Glycine cleavage system protein H: a step-by-step review of a 67-residue minibinder

The target is glycine cleavage system protein H from Lactobacillaceae, possibly one domain of it.

Target sequence: MINMAGTIDDSRYFWKARATDGNFRIGLSDAAREEFGEISSVTFSTSDKEIRDGHDFLTLESPNTVSDTTVLHSPESGEVVRFHTELLYQPDLINSADRNKNWIVEVY

Starting binder sequence: MSETERRAREILDEFGNNPERRERIARAFLEFISGLSARDAEVFERVAADYGIADVQALAKLERELR

Structure prediction before any mutation:
């Protein structure tokens, strides 16, 4: 079995950290940046209100991969407080190692 | 309500309500984001949470295509 619960497990591509307000931020890990290279576009592939473990979460475009497009699946379930919408018009932020720049979503 | 918040809401409302004018609204969005400080970018982010992410993504994609 690739997945223990039959779900896709992309958790190695994300970091999770508690924010000051008690919510959690999820962002793109160093492993993801090393594997996918420079990312040119970010699209959120989930609902406005929640993320669901193993469901489509994030679509990345990168000209340096074999496939131009990678769909990543959410590493957990949670209620969305906000998306990092700046990634939509400044996608280079996700290429930074700075967690204040490469975060994707804040959840309860 | 700050001027940044007021302008952000105006752009997003117009984009959702005026599909025939989306290119013009995306050009206005480009001008708006080019002047944002980091603090004001956070204001836009919080305002955008009140709108459908699909419209926000369409606006941002169109703006990037105009650069």

Every structure and every effect described here was computed by a structural model, not measured, so each is best read as likely but unverified.

The first step made one swap in the starting design, Phe44→Leu, on the binder's helix 3. It was predicted to bind worse, and the starting design stayed as the template, the best design so far. Phe44 had packed against the target's Tyr89; with Leu, the model found no binding pose it could trust. Leu is also greasy but smaller and not aromatic, so it probably filled the space less well.

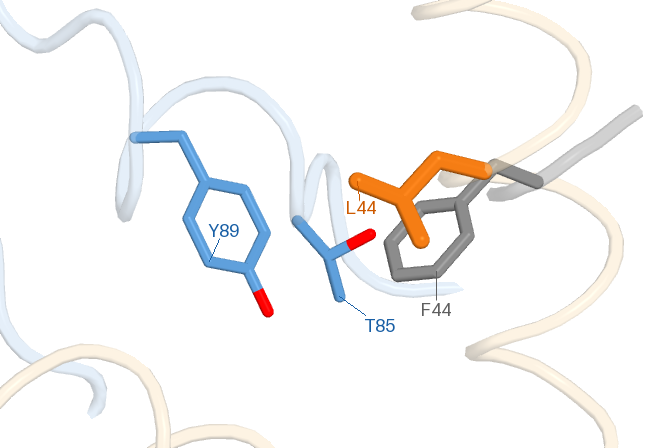
Phe44→Leu on the binder, with the old side chain in gray, the new one in orange, and the target's Thr85 and Tyr89 in blue. The close-ups each come from a single predicted structure, whose polar contacts are dashed; the discussion ignores those that don't recur across predictions.

The next step swapped Arg67→Val, in the loop at the binder's C-terminal end. This was expected to reduce affinity greatly, so the template did not change. The Arg side chain had hydrogen-bonded to the backbone of the target's Tyr89. Val has no polar group to replace that bond, which may be why the predicted pose became unreliable.

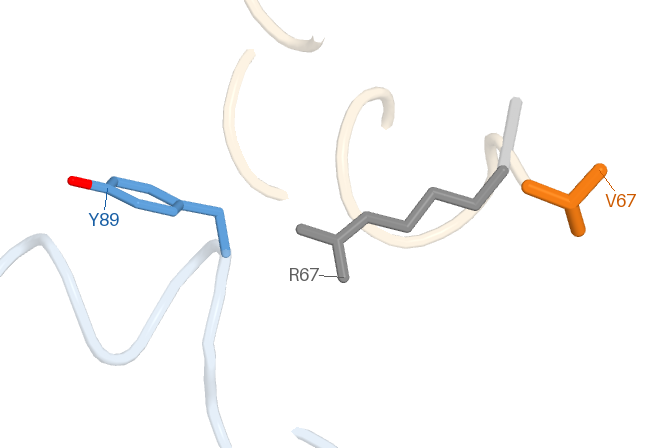
Arg67→Val near the target's Tyr89, with the variant laid onto the earlier design's pose.

Then came Glu45→Asp on helix 3, a change that keeps the negative charge but shortens the side chain. It was a better predicted binder and became the new template. Glu45 had packed on the target's Arg82, His84 and Trp103. Asp45 kept only His84 of these, but its side chain hydrogen-bonded to Thr85 and to the backbone of Thr85 and Glu86. The binder's Arg46 and Ala49 also came to rest on Arg82. The shorter acid seems to suit this strand edge better.

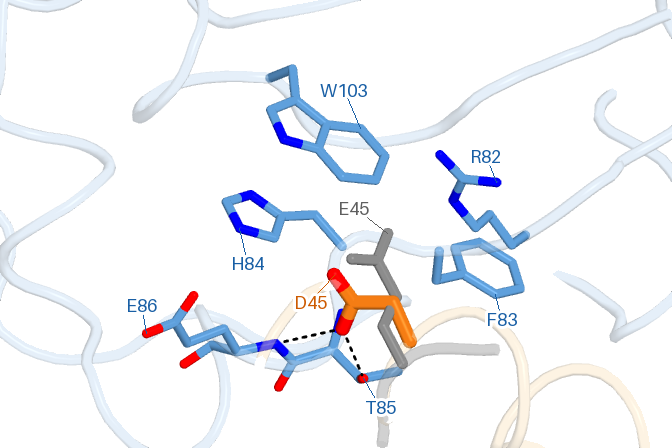
Glu45→Asp beside the target's Arg82, His84, Thr85, Glu86 and Trp103.

Two swaps were made together in the following step: Leu36→Phe, in a loop, and Arg64→Trp, on helix 4. The pair was predicted to bind better and was carried forward. Leu36 had made only marginal contact with the target's Tyr89, whereas Phe36 packed against it. Trp64, by contrast, held no lasting contact, giving up Arg64's hydrogen bond to the Ser40 backbone and its packing on Tyr89 and Pro91. The contacts point to Phe36 as the likelier source of the gain, but this step could not separate the two.

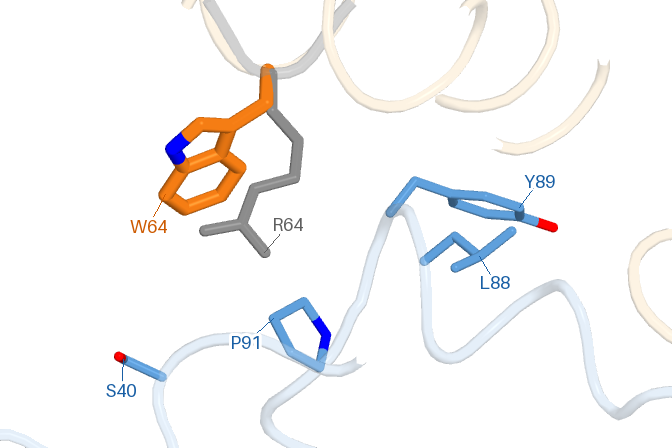
Arg64→Trp near the target's Ser40, Leu88, Tyr89 and Pro91.

Position 44 was revisited with Phe44→Asn. The change was predicted to destabilize the complex severely, and the template stood. Phe44 was still packing on the target's Tyr89, and no dependable pose was found with Asn there. A small polar side chain is probably a poor replacement for a large greasy one on this surface.

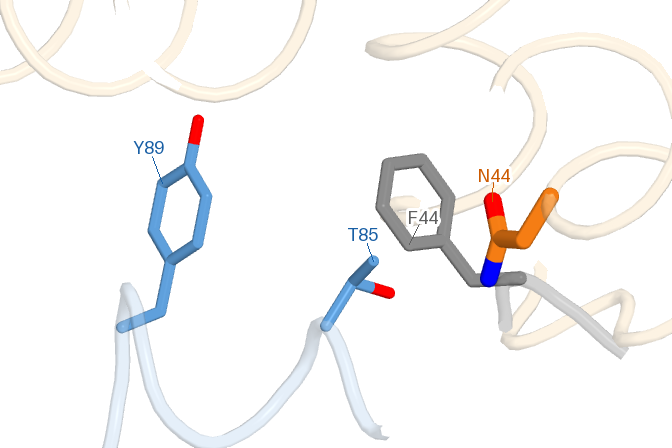
Phe44→Asn near the target's Thr85 and Tyr89.

The next step combined four swaps: Ile33→Gln on helix 2, Phe44→Met and Asp45→Ala on helix 3, and Arg67→Asp in the end loop. Together they made a far poorer predicted binder, and the template was kept. Before the change, Ile33 and Phe44 packed on the target's Tyr89, Asp45 hydrogen-bonded around Thr85 and Glu86, and Arg67 bonded to the Tyr89 backbone. None of these contacts could be placed reliably afterward. With four contact positions altered at once, the damage cannot be assigned to any one of them.

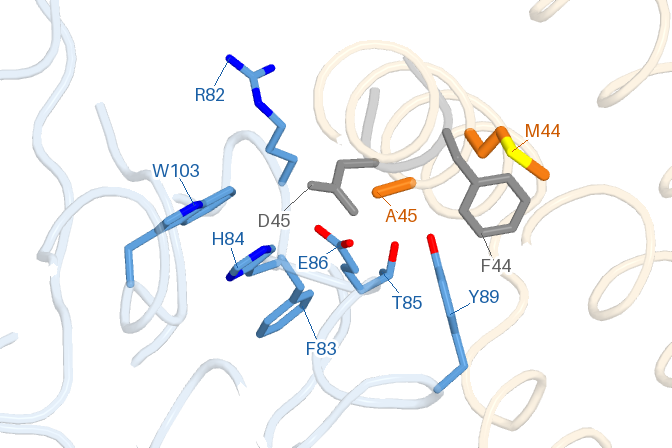
Phe44→Met and Asp45→Ala near the target's His84, Thr85, Glu86 and Tyr89, with the variant laid onto the earlier design's pose.

Gln57→Asn, on helix 4, was tried next. It was expected to reduce affinity sharply, and the template was unchanged. The Gln57 side chain had hydrogen-bonded to the backbone of the target's Phe44 and packed on Phe44 and Leu88. Asn carries the same amide on a shorter side chain, so reduced reach is a plausible reason for the lost confidence in the pose.

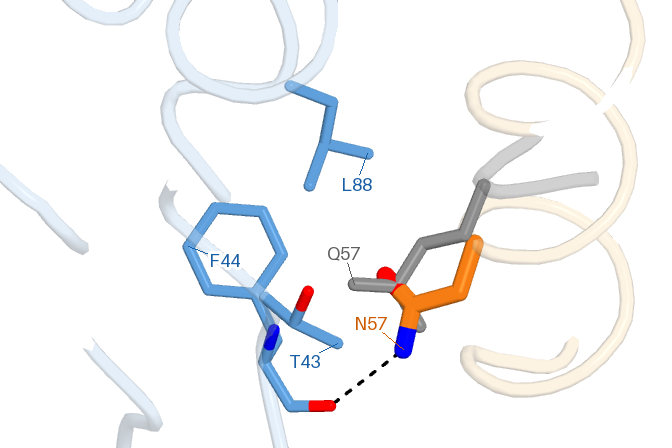
Gln57→Asn near the target's Thr43, Phe44 and Leu88.

Another group of four followed: Asp45→Ser and Arg46→Asp on helix 3, Ile53→Tyr on helix 4, and Arg67→Ile in the end loop. The group was predicted to bind far worse and was not kept. It replaced Asp45's hydrogen-bonding acid, Arg46's packing on the target's Arg82, Ile53's packing on Phe44, Asp48 and Phe83, and Arg67's bond to the Tyr89 backbone. No trustworthy pose remained, and the individual effects cannot be told apart.

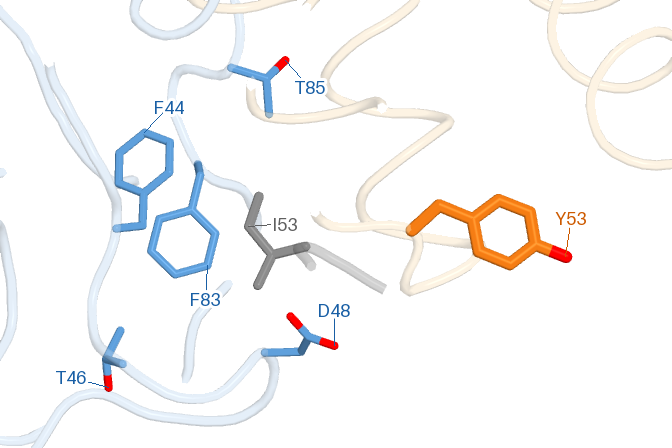
Ile53→Tyr near the target's Phe44, Asp48 and Phe83, with the variant laid onto the earlier design's pose.

Phe44→Tyr then tested a close relative of Phe at position 44. The variant was a far poorer predicted binder, leaving the template in place. Tyr keeps the aromatic ring but adds a hydroxyl, and the packing on the target's Tyr89 could no longer be modelled with confidence. The extra polar group may simply not be accommodated here.

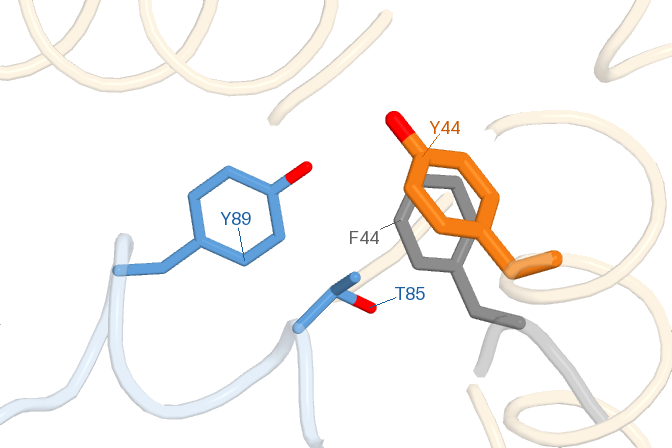
Phe44→Tyr near the target's Thr85 and Tyr89.

A single swap, Trp64→Arg, returned helix 4 to its original residue at that position while Phe36 stayed. It was predicted to stabilize the complex, and it set the new template. Trp64 had made no steady contact, while Arg64 packed on the target's Tyr89. Arg therefore looks better suited than Trp here, perhaps because its long, flexible, charged side chain sits more easily at this edge. The result also strengthens the case that Phe36 brought the earlier gain.

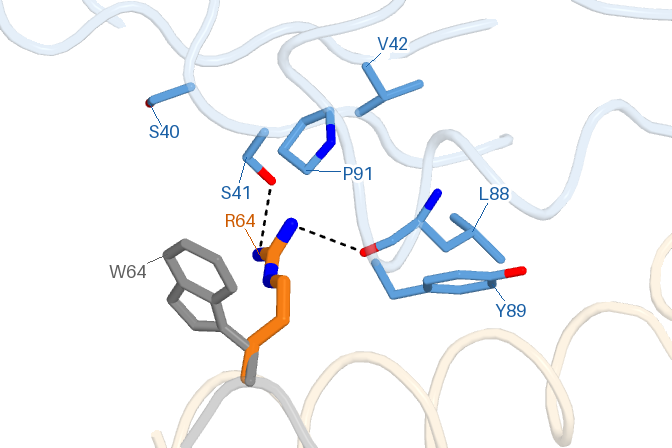
Trp64→Arg near the target's Ser40, Leu88, Tyr89 and Pro91.

With Arg64 back, Gln57→Asn was tried again on its own. Once more it was expected to reduce affinity greatly, and the template held. This time the pose was clear: Asn57 kept its hydrogen bond to the backbone of the target's Phe44 and its packing on Thr43 and Leu88, but lost its packing on Phe44. Elsewhere, Asp45 lost its bond to the Glu86 backbone and Ala49 its contact with Arg82. These losses fit the direction of the result, though perhaps not its size.

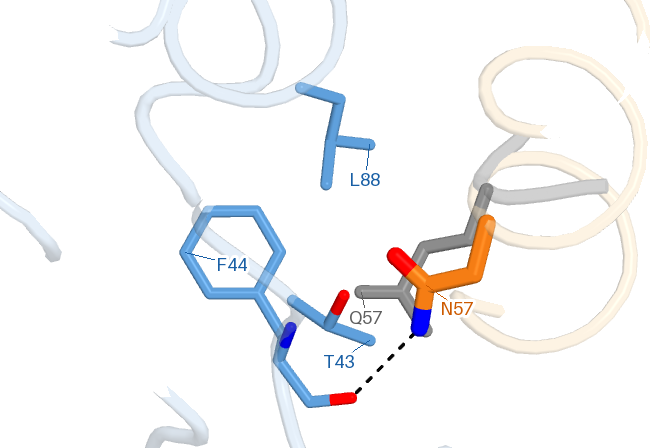
Gln57→Asn, in the design with Arg64, near the target's Thr43, Phe44 and Leu88.

Ala49→Asp, on helix 3, was the next swap. It was predicted to bind far worse and was dropped. Asp49 did form a salt bridge with the target's Lys49. However, Ala49's packing on the target's Arg82 disappeared, as did Arg46's, and Asp45 lost its contact with His84 and its bond to the Thr85 backbone. The new charge pair apparently did not repay the disruption around it.

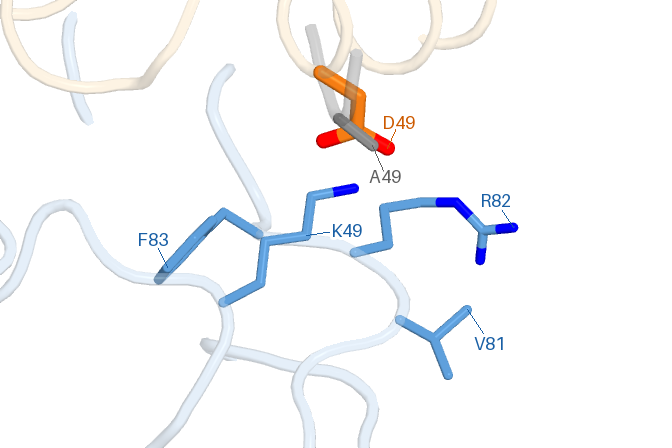
Ala49→Asp near the target's Lys49 and Arg82.

Ala8→Ser on helix 1 and Gln57→Asn on helix 4 were then made together. The pair was predicted to bind worse, so the template stayed. Position 8 had no steady target contact before or after. Asn57 still bonded to the backbone of the target's Phe44 and packed on Thr43, but no longer packed on Phe44 or Leu88. The shorter side chain again offers a reasonable explanation.

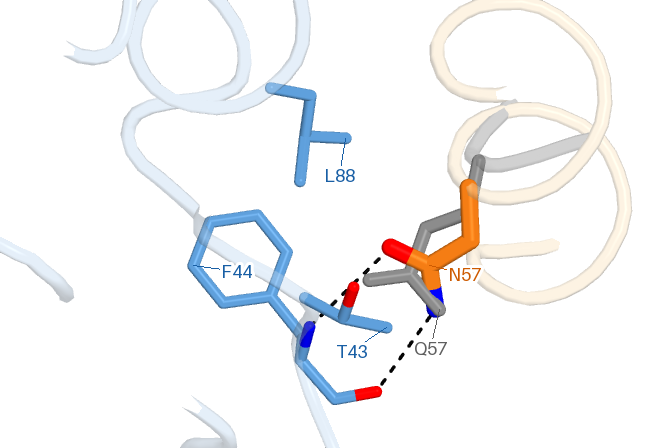
Gln57→Asn, made alongside Ala8→Ser, near the target's Thr43, Phe44 and Leu88.

The next swap was Phe29→Ile on helix 2. It was expected to reduce affinity greatly and was not carried forward. Phe29 had packed on the target's Tyr89, and no firm pose survived the change. Ile is greasy but smaller and lacks the flat ring, so it probably covers Tyr89 less well.

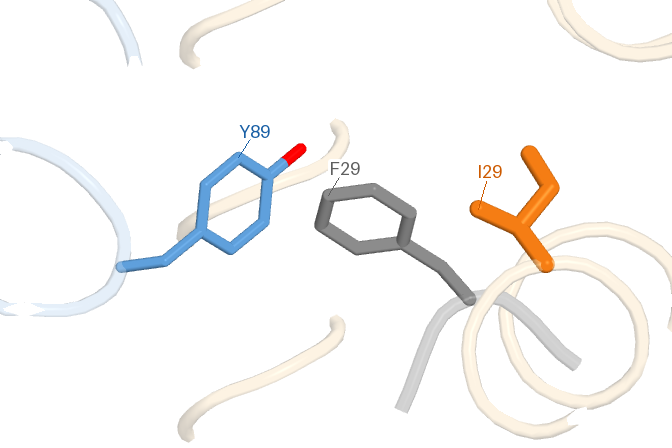
Phe29→Ile near the target's Tyr89.

Asp45→Val tested the acid on helix 3 directly. It was predicted to destabilize the complex severely, and the template was retained. Val cannot form the hydrogen bonds that Asp45 made to Thr85 and to the backbone of Thr85 and Glu86, which likely accounts for the loss of a reliable pose.

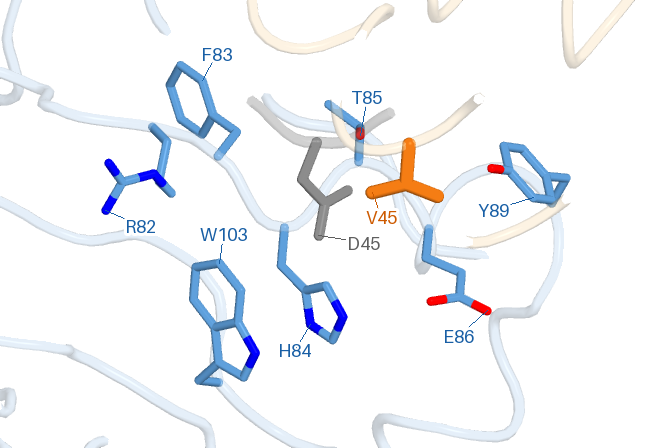
Asp45→Val near the target's His84, Thr85 and Glu86.

Four swaps came next: Gly52→Ser in the loop before helix 4, with Gln57→Asn, Ala58→Glu and Glu65→Ala on that helix. The combination was a better predicted binder and became the template. Asn57 kept its bond to the backbone of the target's Phe44 and its packing on Thr43, but lost Phe44 and Leu88. The binder's own Phe44 gained contact with Thr85. Positions 52, 58 and 65 had no steady target contact, so the contacts do not explain the gain. Since Asn57 alone had fared badly, one or more of its companions probably helped, but which is unknown.

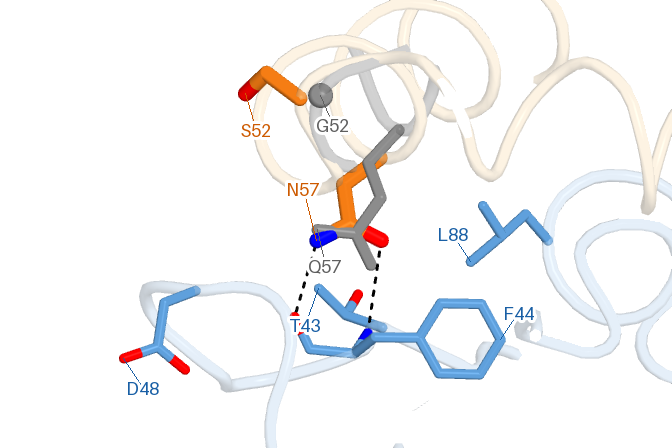
Gln57→Asn and Gly52→Ser near the target's Thr43, Phe44, Asp48 and Leu88.

Ala8→Ser, Ser34→Lys, Asn57→Gln and Lys61→Arg were then combined. Predicted affinity was essentially unchanged, and the template was kept. Gln57 regained packing on the target's Phe44 and Leu88, gave up Thr43, and kept its bond to the Phe44 backbone. The other three positions touched nothing steadily, so any opposing effects remain hidden.

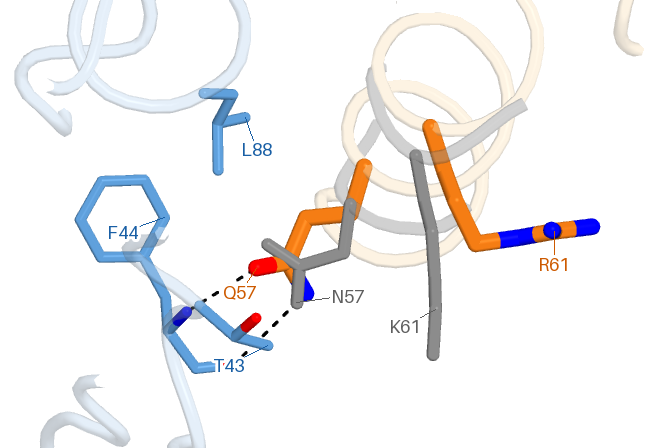
Asn57→Gln and Lys61→Arg near the target's Thr43, Phe44 and Leu88.

Asn18→Gly, in a loop, was paired with Asn57→Gln. This too was predicted to bind about as well as the template, which stayed. Gln57 made the same exchange of contacts as before, while the binder's Phe44 lost Thr85. That trade may roughly balance out; position 18 had no steady contact.

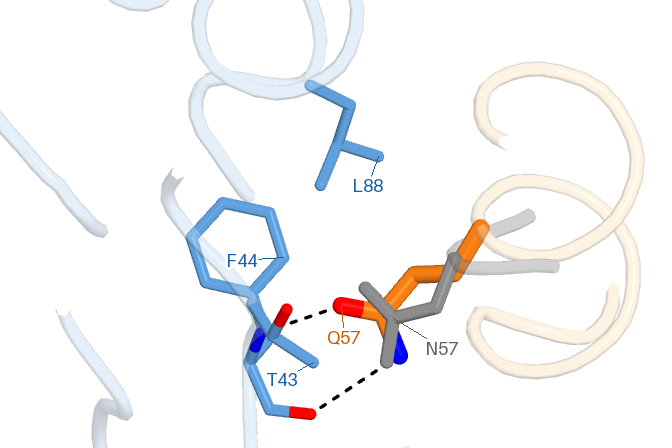
Asn57→Gln near the target's Thr43, Phe44 and Leu88.

Phe36→Met was a single swap in the loop after helix 2. It was a poorer predicted binder and was set aside. Both side chains packed on the target's Tyr89, so contact alone does not separate them. An aromatic ring may simply match Tyr89 better than a flexible chain.

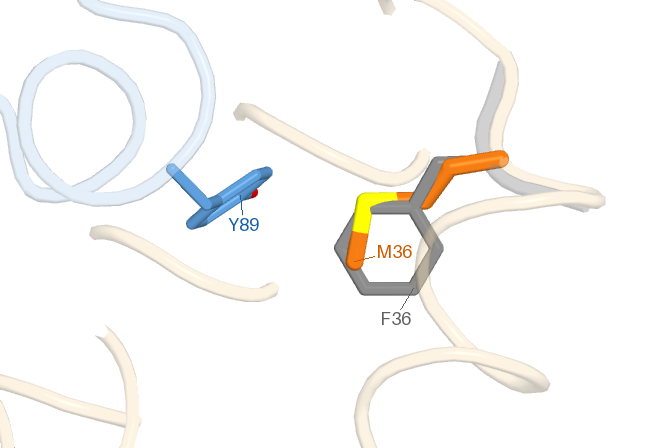
Phe36→Met near the target's Tyr89.

The best design overall was therefore the one that combined Ser52, Asn57, Glu58 and Ala65 with the earlier Phe36, Asp45 and restored Arg64. It was predicted to bind far better than the starting design, with a confidently modelled interface.

Final binder sequence: MSETERRAREILDEFGNNPERRERIARAFLEFISGFSARDAEVFDRVAADYSIADVNELAKLERALR

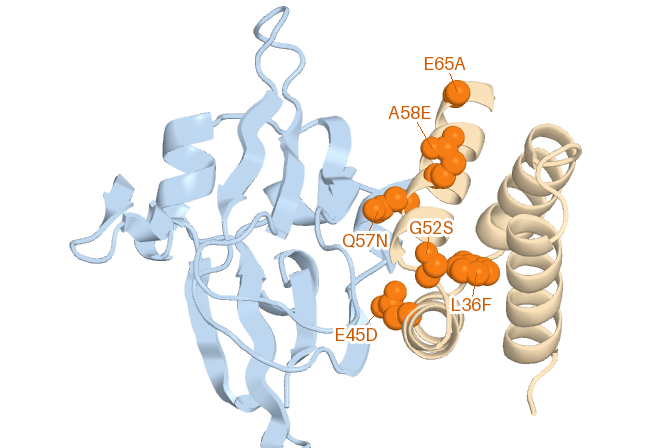
The whole final complex, with the target in pale blue, the binder in pale orange, and the side chains that differ from the start as orange spheres.

Taken together, the predictions favor a binder that surrounds the target's Tyr89 with greasy, largely aromatic side chains and hydrogen-bonds along its edges. Phe is favored at 29 over Ile and at 36 over Met. Phe is also favored at 44, where Leu, Asn and Tyr all did worse, though in the final model it rests on Thr85 instead. Ile33 belongs to the same greasy patch, but was only tested within a group. Arg suits position 64 better than Trp, and Arg67 appears valuable for its bond to the Tyr89 backbone, since Val there was costly.

Position 45 calls for a short acid that can hydrogen-bond around Thr85 and Glu86: Asp was favored over Glu, and far more over Val. Position 49 favors a small, uncharged residue beside Arg82; adding an acid to pair with Lys49 was not worth it. Position 57 needs an amide that reaches the Phe44 backbone, but the choice depends on its surroundings: Gln was favored in the earlier designs, while Gln and Asn looked interchangeable in the final one, albeit only in tests that included other swaps. The predictions advise against polar or undersized replacements in the greasy patch, against losing the acid at 45, and against judging a new salt bridge without checking what its neighbors give up.